Fitting a minibinder to a Plesiomonas acetyltransferase

A site that mixes hydrophobic side chains with charged ones poses a chemical problem: a binder has to cover the nonpolar surface without leaving nearby charges stripped of water and unpaired. The target here, an acetyltransferase from Plesiomonas, presented such a site, with aromatic residues and arginine on its strands and acidic residues in the neighbouring loops. All structures and effects on binding described below came from computational prediction, not from laboratory experiments.

The target sequence, possibly one domain of the protein: MEEVRVVAFSGADQQHICQIRETVFGQEQNISRALDLDGEDPQAWHALVFVHGQPVATGRILADGHIGRVAVLKSSRGKGMGAKVVNALAQFAQEQGYPRVFLGAQSHAVDFYHRLGFTACGDEFIEADILHVPMHKVLHHSA

The starting minibinder, 73 residues long: RTPEEFAFADQRLRKEVRVAKVEGKLSKKVLRKALRQAQKDLRELEALKDEFAPGIIERFKQFIARLKRMIAQ

In the starting model, the binder's first helix placed Phe8 against target His66, Phe102, Leu103, Gly104, Phe125 and Pro134. Binder Glu4 formed a salt bridge with target Arg100, and binder Arg14 formed one with target Glu40. A binder loop brought Asp50 and Phe52 to target Arg100, while Arg59, in the binder's third helix, paired with target Glu40 and Asp64. Each candidate was made from the template, meaning the best design up to that point, and compared with it. All mutations were in the binder.

Asp10→Asn/Phe52→Asp appeared beneficial to predicted binding. Position 10, in the first helix, had no lasting contact with the target in either form. In the loop, Phe52 had rested against target Pro99 and Arg100, whereas Asp52 stayed against the proline and made a backbone hydrogen bond with the arginine. Binder Gln11 lost its packing with target His66. An acid plausibly suited the positive surroundings of position 52, although this pair did not separate the two mutations. The candidate became the template.

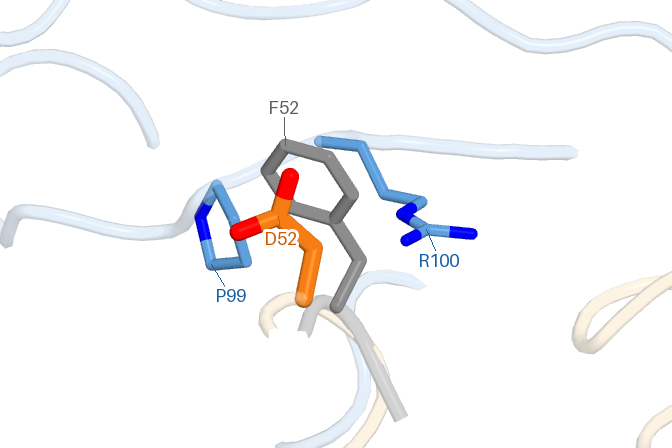
Phe52→Asp beside target Pro99 and Arg100, with the old side chain in gray, the new one in orange and target residues in blue. Throughout, dashed lines are the polar contacts of just the one model drawn; some don't hold up in repeat predictions, and the text doesn't count them.

The binder with Pro3→Ile/Gly55→Arg was a stronger predicted hit than the template. Near the start of the first helix, Ile3 lay against target Arg100, which proline had only grazed. In the third helix, Gly55 had scarcely reached target Asp64, but Arg55 stretched along target Asp64 and Tyr98 and hydrogen-bonded to the backbone of target Gln96. Binder Asp52 also took over from Asp50 in a salt bridge with target Arg100. Either new side chain could have helped by covering more surface, and both were carried forward.

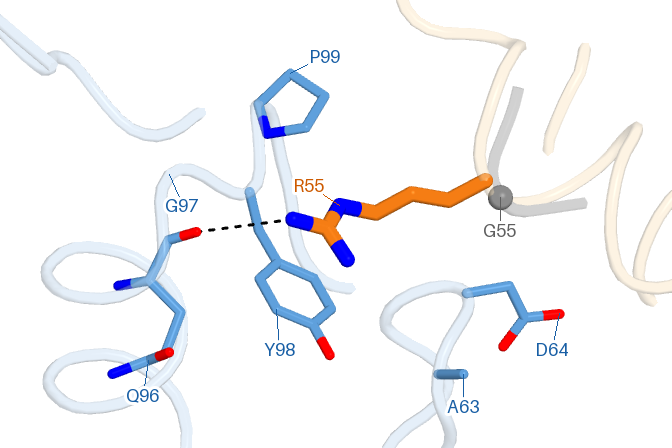
Gly55→Arg with target Ala63, Asp64 and Gln96 through Pro99.

With Ile3→Gln/Arg18→Trp, recognition of the target was expected to deteriorate sharply. Ile3 had contacted target Arg100, and Arg18, farther along the first helix, had lain against target Asp38 and hydrogen-bonded to the backbone of target Ala34. The candidate could not be placed reliably on the target, so its contacts were unknown and neither mutation could be singled out. The template stood.

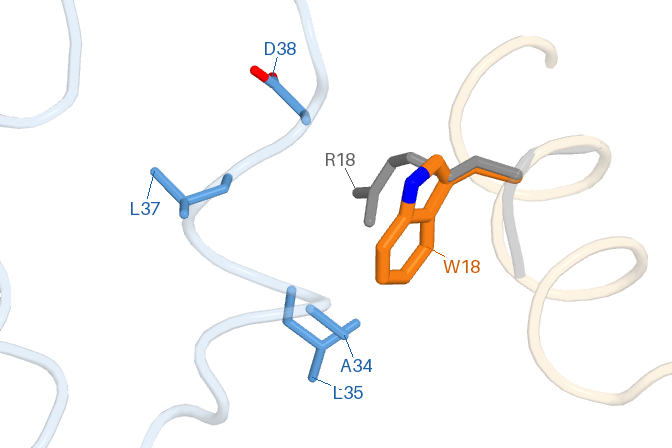
Arg18→Trp, laid onto the template's pose, near target Ala34, Leu35, Leu37 and Asp38.

The binder carrying Phe63→Leu matched the template in modelled binding. Neither side chain at this third-helix position engaged the target steadily, which probably explained why a smaller hydrophobic residue made little difference. The mutation was not kept.

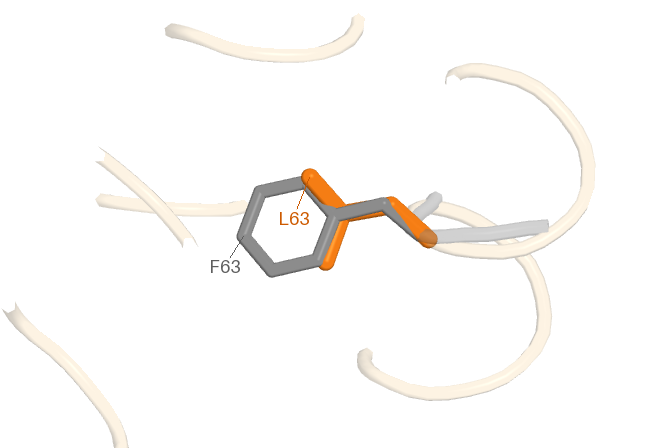
Phe63→Leu, with no target residue near enough to be drawn.

Arg12→His/Arg55→Met appeared inconsequential for predicted binding. Position 12, in the first helix, traded a glancing contact with target Phe125 for one with target Glu127. Met55 lay against target Ala63 and Asp64, giving up target Tyr98 and the hydrogen bond to target Gln96. A long, flexible, uncharged side chain could apparently stand in for arginine, at least alongside His12. The template was unchanged.

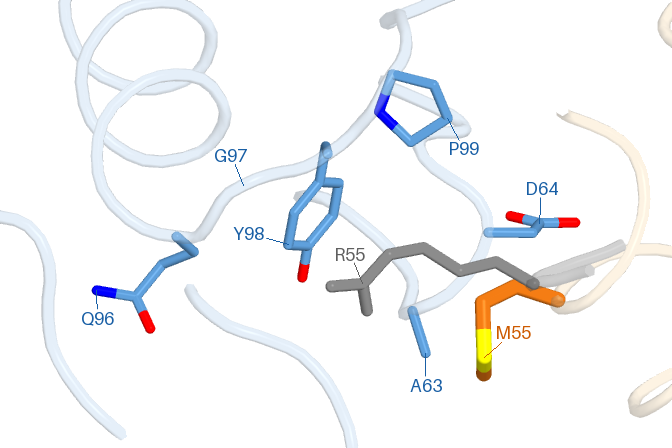
Arg55→Met with target Ala63, Asp64 and Gln96 through Pro99.

The binder with Val22→Glu was computed to be a hit comparable to the template. Valine, late in the first helix, had no persistent target contact in the template, and glutamate only brushed target Ala34. A charge at this edge could presumably remain in water. It was not adopted.

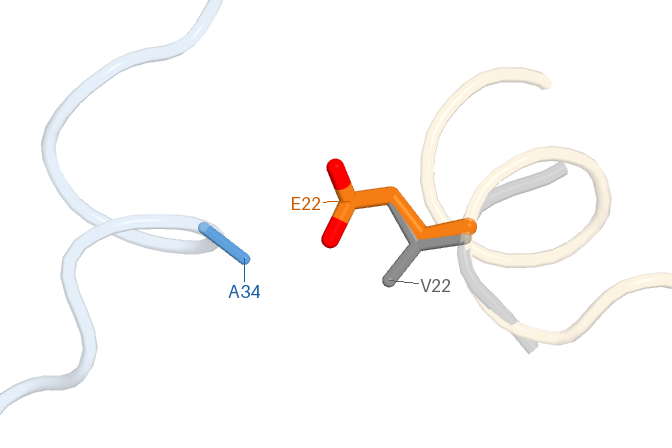
Val22→Glu beside target Ala34.

Were Phe8→Glu/Arg18→Tyr made, recognition was predicted to deteriorate greatly. No dependable bound arrangement emerged. Phe8 had occupied the largely nonpolar patch around target Phe102, Leu103 and Pro134, where burying a carboxylate would probably be costly. However, Arg18 and its contacts with target Ala34 and Asp38 were also at stake, and both candidates with an aromatic residue there had fared badly. Either mutation could have been responsible, and both were discarded.

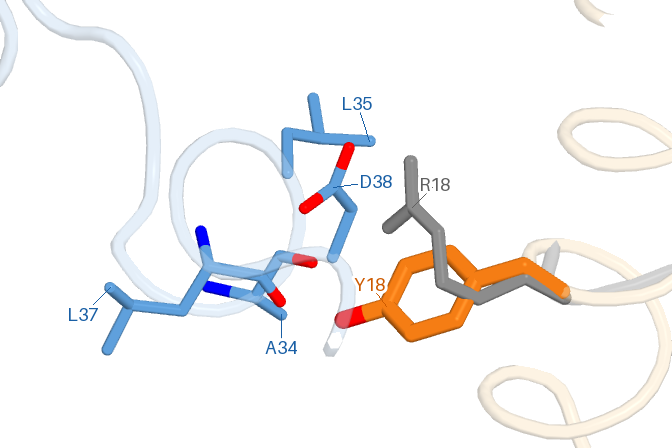
Arg18→Tyr, laid onto the template's pose, near target Ala34, Leu35, Leu37 and Asp38.

The candidate carrying Lys15→Arg/Arg59→Leu equalled the template in predicted binding. In the first helix, Arg15 preserved lysine's salt bridge with target Glu127 and added packing against it. Leu59 still touched target Asp64 but could not form arginine's salt bridges with that residue and target Glu40. Binder Arg66 paired with target Glu40 instead, perhaps compensating, while binder Thr2 and Glu5 lost their hydrogen bonds to the target backbone. The template was retained.

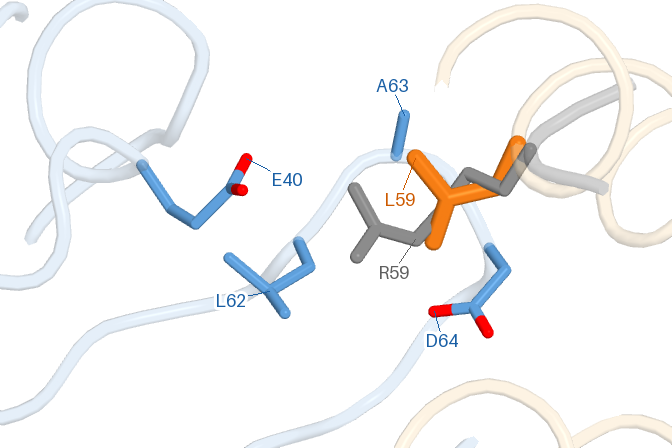
Arg59→Leu with target Glu40, Leu62, Ala63 and Asp64.

Gln11→Asp/Arg12→Leu appeared to make little difference to computed binding. Gln11, in the first helix, had only skimmed target Asp38, Glu40, Leu62 and His66, whereas Asp11 hydrogen-bonded to the histidine. Leu12 lost arginine's faint contact with target Phe125. The new bond brought no net gain, possibly because it also put an acid near the target's acids. Neither mutation was kept.

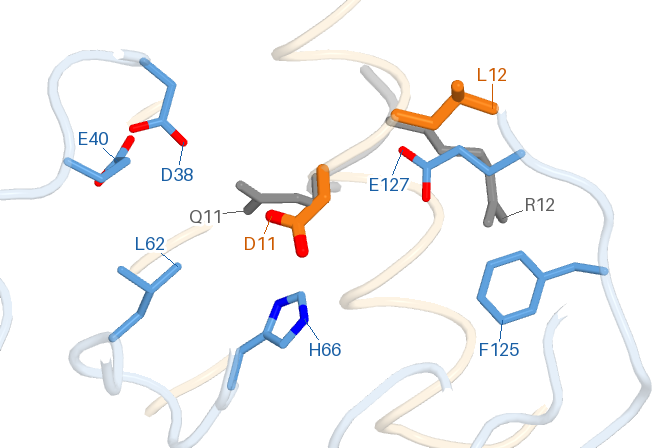
Gln11→Asp/Arg12→Leu with target Asp38, Glu40, Leu62, His66, Phe125 and Glu127.

The binder with Asp52→Trp was a far weaker predicted hit than the template. Tryptophan spread over target Asp64, Pro99, Arg100 and Phe102 and hydrogen-bonded to the backbone of that aspartate, but it gave up the salt bridge with target Arg100. Binder Asp50 resumed that pairing without rescuing the design, and binder Thr2 and Ile3 lost their contacts with target Cys121 and Arg100, respectively. This single mutation suggested that a small acid suited the loop position much better than a broad ring. Asp52 stayed.

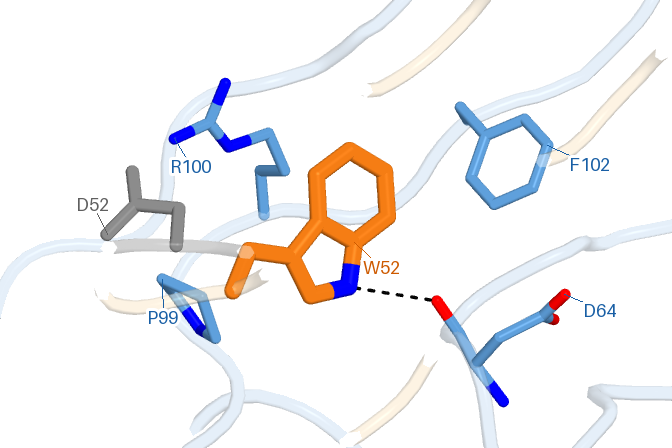
Asp52→Trp with target Asp64, Pro99, Arg100 and Phe102.

With Arg59→Pro, recognition was expected to deteriorate. Proline lost the salt bridges with target Glu40 and Asp64 and hardly reached the latter. Since the Leu59 candidate had tolerated losing those bridges, the cause may have included poorer packing, the lack of a replacement bridge, or proline's tendency to disturb a helix. The mutation was rejected.

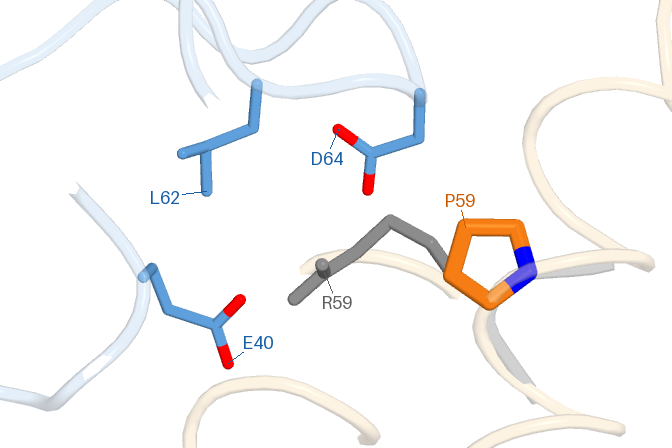
Arg59→Pro with target Glu40, Leu62 and Asp64.

The binder carrying Arg55→Phe/Arg59→Asn underperformed the template in modelled binding. Phe55 settled against target Gly97, Tyr98 and Pro99, leaving target Asp64 and Gln96. Asn59 touched target Asp64 but made no salt bridges. As in the Leu59 candidate, binder Arg66 picked up target Glu40, and binder Thr2 and Glu5 lost their hydrogen bonds to the target backbone. Removing both positive charges beside an acidic loop may have cost more than removing one. The template stood.

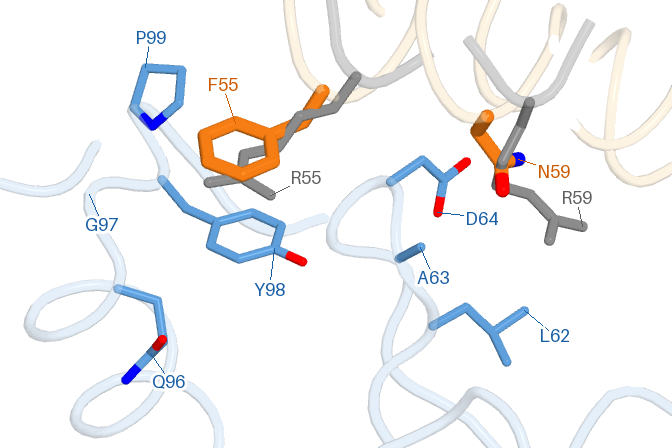
Arg55→Phe/Arg59→Asn with target Leu62 through Asp64 and Gln96 through Pro99.

Arg18→Lys appeared neutral for predicted binding. In place of arginine's contacts with target Ala34 and Asp38, lysine hydrogen-bonded to the backbone of target Leu37. This stretch of backbone seemed to accept either flexible, positively charged donor. Arg18 was retained.

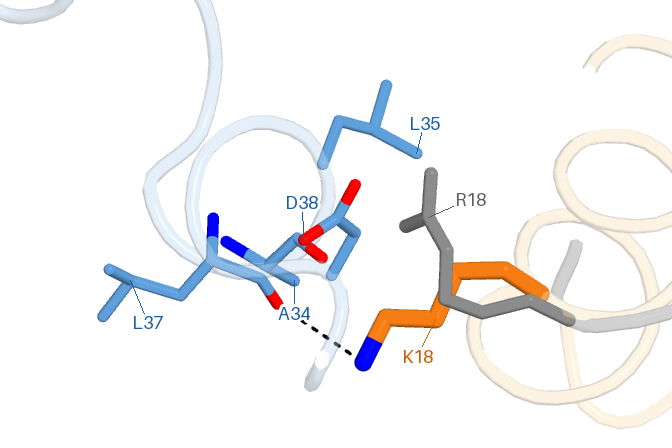
Arg18→Lys with target Ala34, Leu35, Leu37 and Asp38.

The binder with Arg55→Lys was a weaker computed hit than the template. Lysine kept the charge and the packing against target Asp64 and Tyr98, but lost the hydrogen bond to target Gln96. Positive charge alone was evidently not enough. The Met55 candidate had lost the same bond without penalty, so the contacts did not fully explain the decline. Lysine was not adopted.

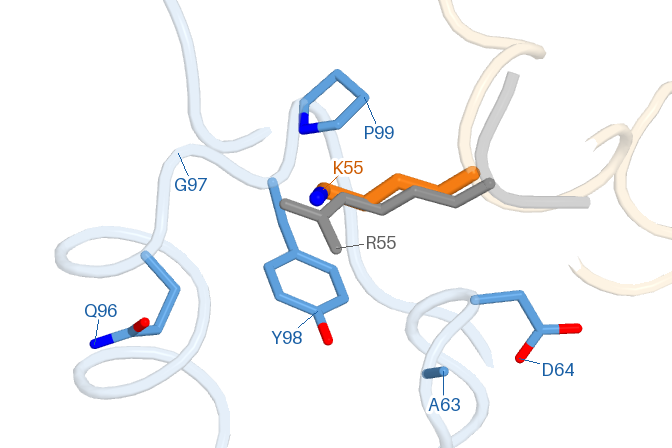
Arg55→Lys with target Ala63, Asp64 and Gln96 through Pro99.

Were Arg55→Trp made, recognition was predicted to worsen. Tryptophan covered target Asp64, Gly97, Tyr98 and Pro99, without the hydrogen bond to target Gln96. As in the Phe55 candidate, a rigid ring may have fitted this surface less well than the flexible chain of arginine or methionine. Arg55 stayed.

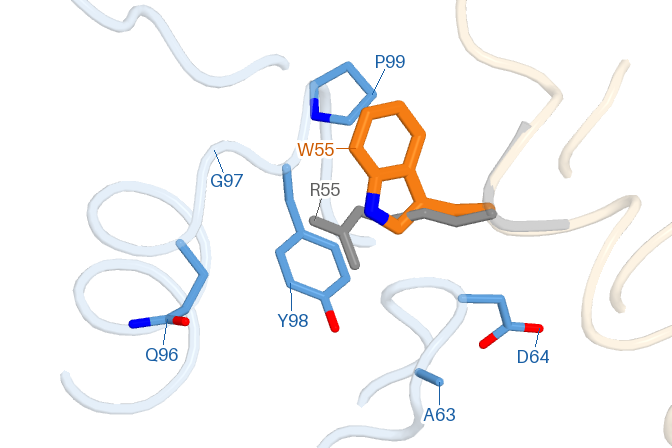
Arg55→Trp with target Ala63, Asp64 and Gln96 through Pro99.

The candidate carrying Asp52→Phe/Gln62→Ala fell far short of the template in predicted binding. Position 62, in the third helix, had no stable target contact before or after. The restored Phe52 lay against target Asp64, Pro99, Arg100 and Phe102 without a salt bridge, and binder Arg55 lost its bond to target Gln96. The resemblance to the Trp52 result pointed to position 52, although an effect of Ala62 could not be excluded. Both mutations were dropped.

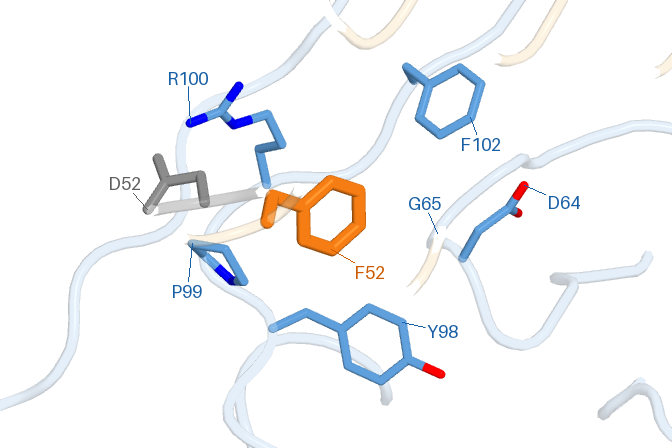
Asp52→Phe with target Asp64, Gly65, Tyr98, Pro99, Arg100 and Phe102.

Phe8→Leu appeared beneficial to modelled binding. Leucine kept the contacts with target His66, Phe102, Leu103, Gly104 and Pro134 and also reached target Phe125. Binder Arg12 now rested against target Phe125 and Glu127, and binder Ile56 against target Phe102. The smaller hydrophobic side chain may have let both helices settle more closely onto the strands. This candidate became the template.

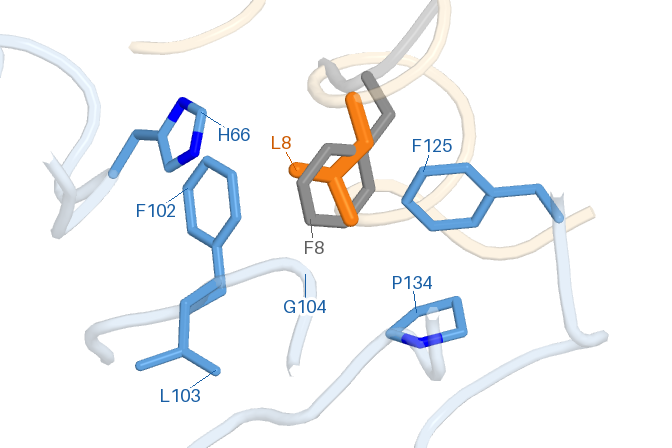
Phe8→Leu with target His66, Phe102, Leu103, Gly104, Phe125 and Pro134.

That design was the best overall. It carried Pro3→Ile/Phe8→Leu/Asp10→Asn/Phe52→Asp/Gly55→Arg and was predicted to bind far better than the starting minibinder, through a confidently modelled interface.

The final sequence: RTIEEFALANQRLRKEVRVAKVEGKLSKKVLRKALRQAQKDLRELEALKDEDAPRIIERFKQFIARLKRMIAQ

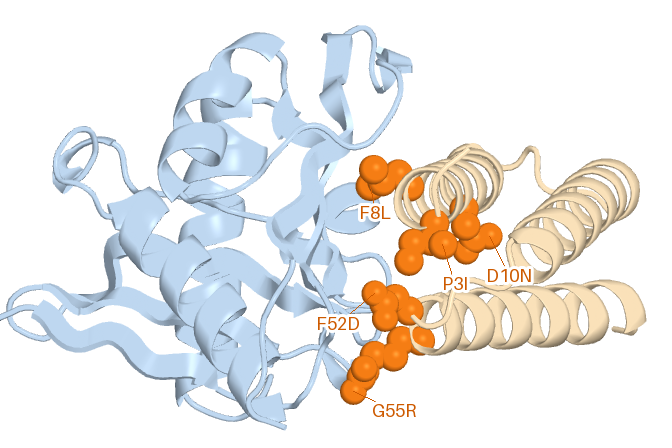
The final complex, with the target in pale blue, the binder in pale orange and the side chains that differ from the start as orange spheres.

Taken together, the predictions favored a hydrophobic side chain at binder position 8, against the patch around target Phe102, Phe125 and Pro134, with leucine preferred to phenylalanine. They favored a small acid at binder position 52, joining binder Glu4 around target Arg100. Arginine at binder position 55, along target Asp64 and Tyr98, was never bettered, although it arrived together with Ile3 and its bond to target Gln96 was absent from the final model. Binder Arg14, Lys15 and Arg59 supplied partners for the target's acids, though the Leu59 candidate showed some latitude, and binder position 18 accepted arginine or lysine. Changes at binder positions 11, 12, 22 and 63 mattered little.

The predictions disfavored aromatic residues at binder position 52, lysine or tryptophan at 55, and proline at 59. Glutamate at 8, aromatic residues at 18, glutamine at 3 and the Phe55/Asn59 combination were also suspect, but only on the evidence of paired mutations. On this target, a larger side chain often touched more of the surface while lowering predicted binding.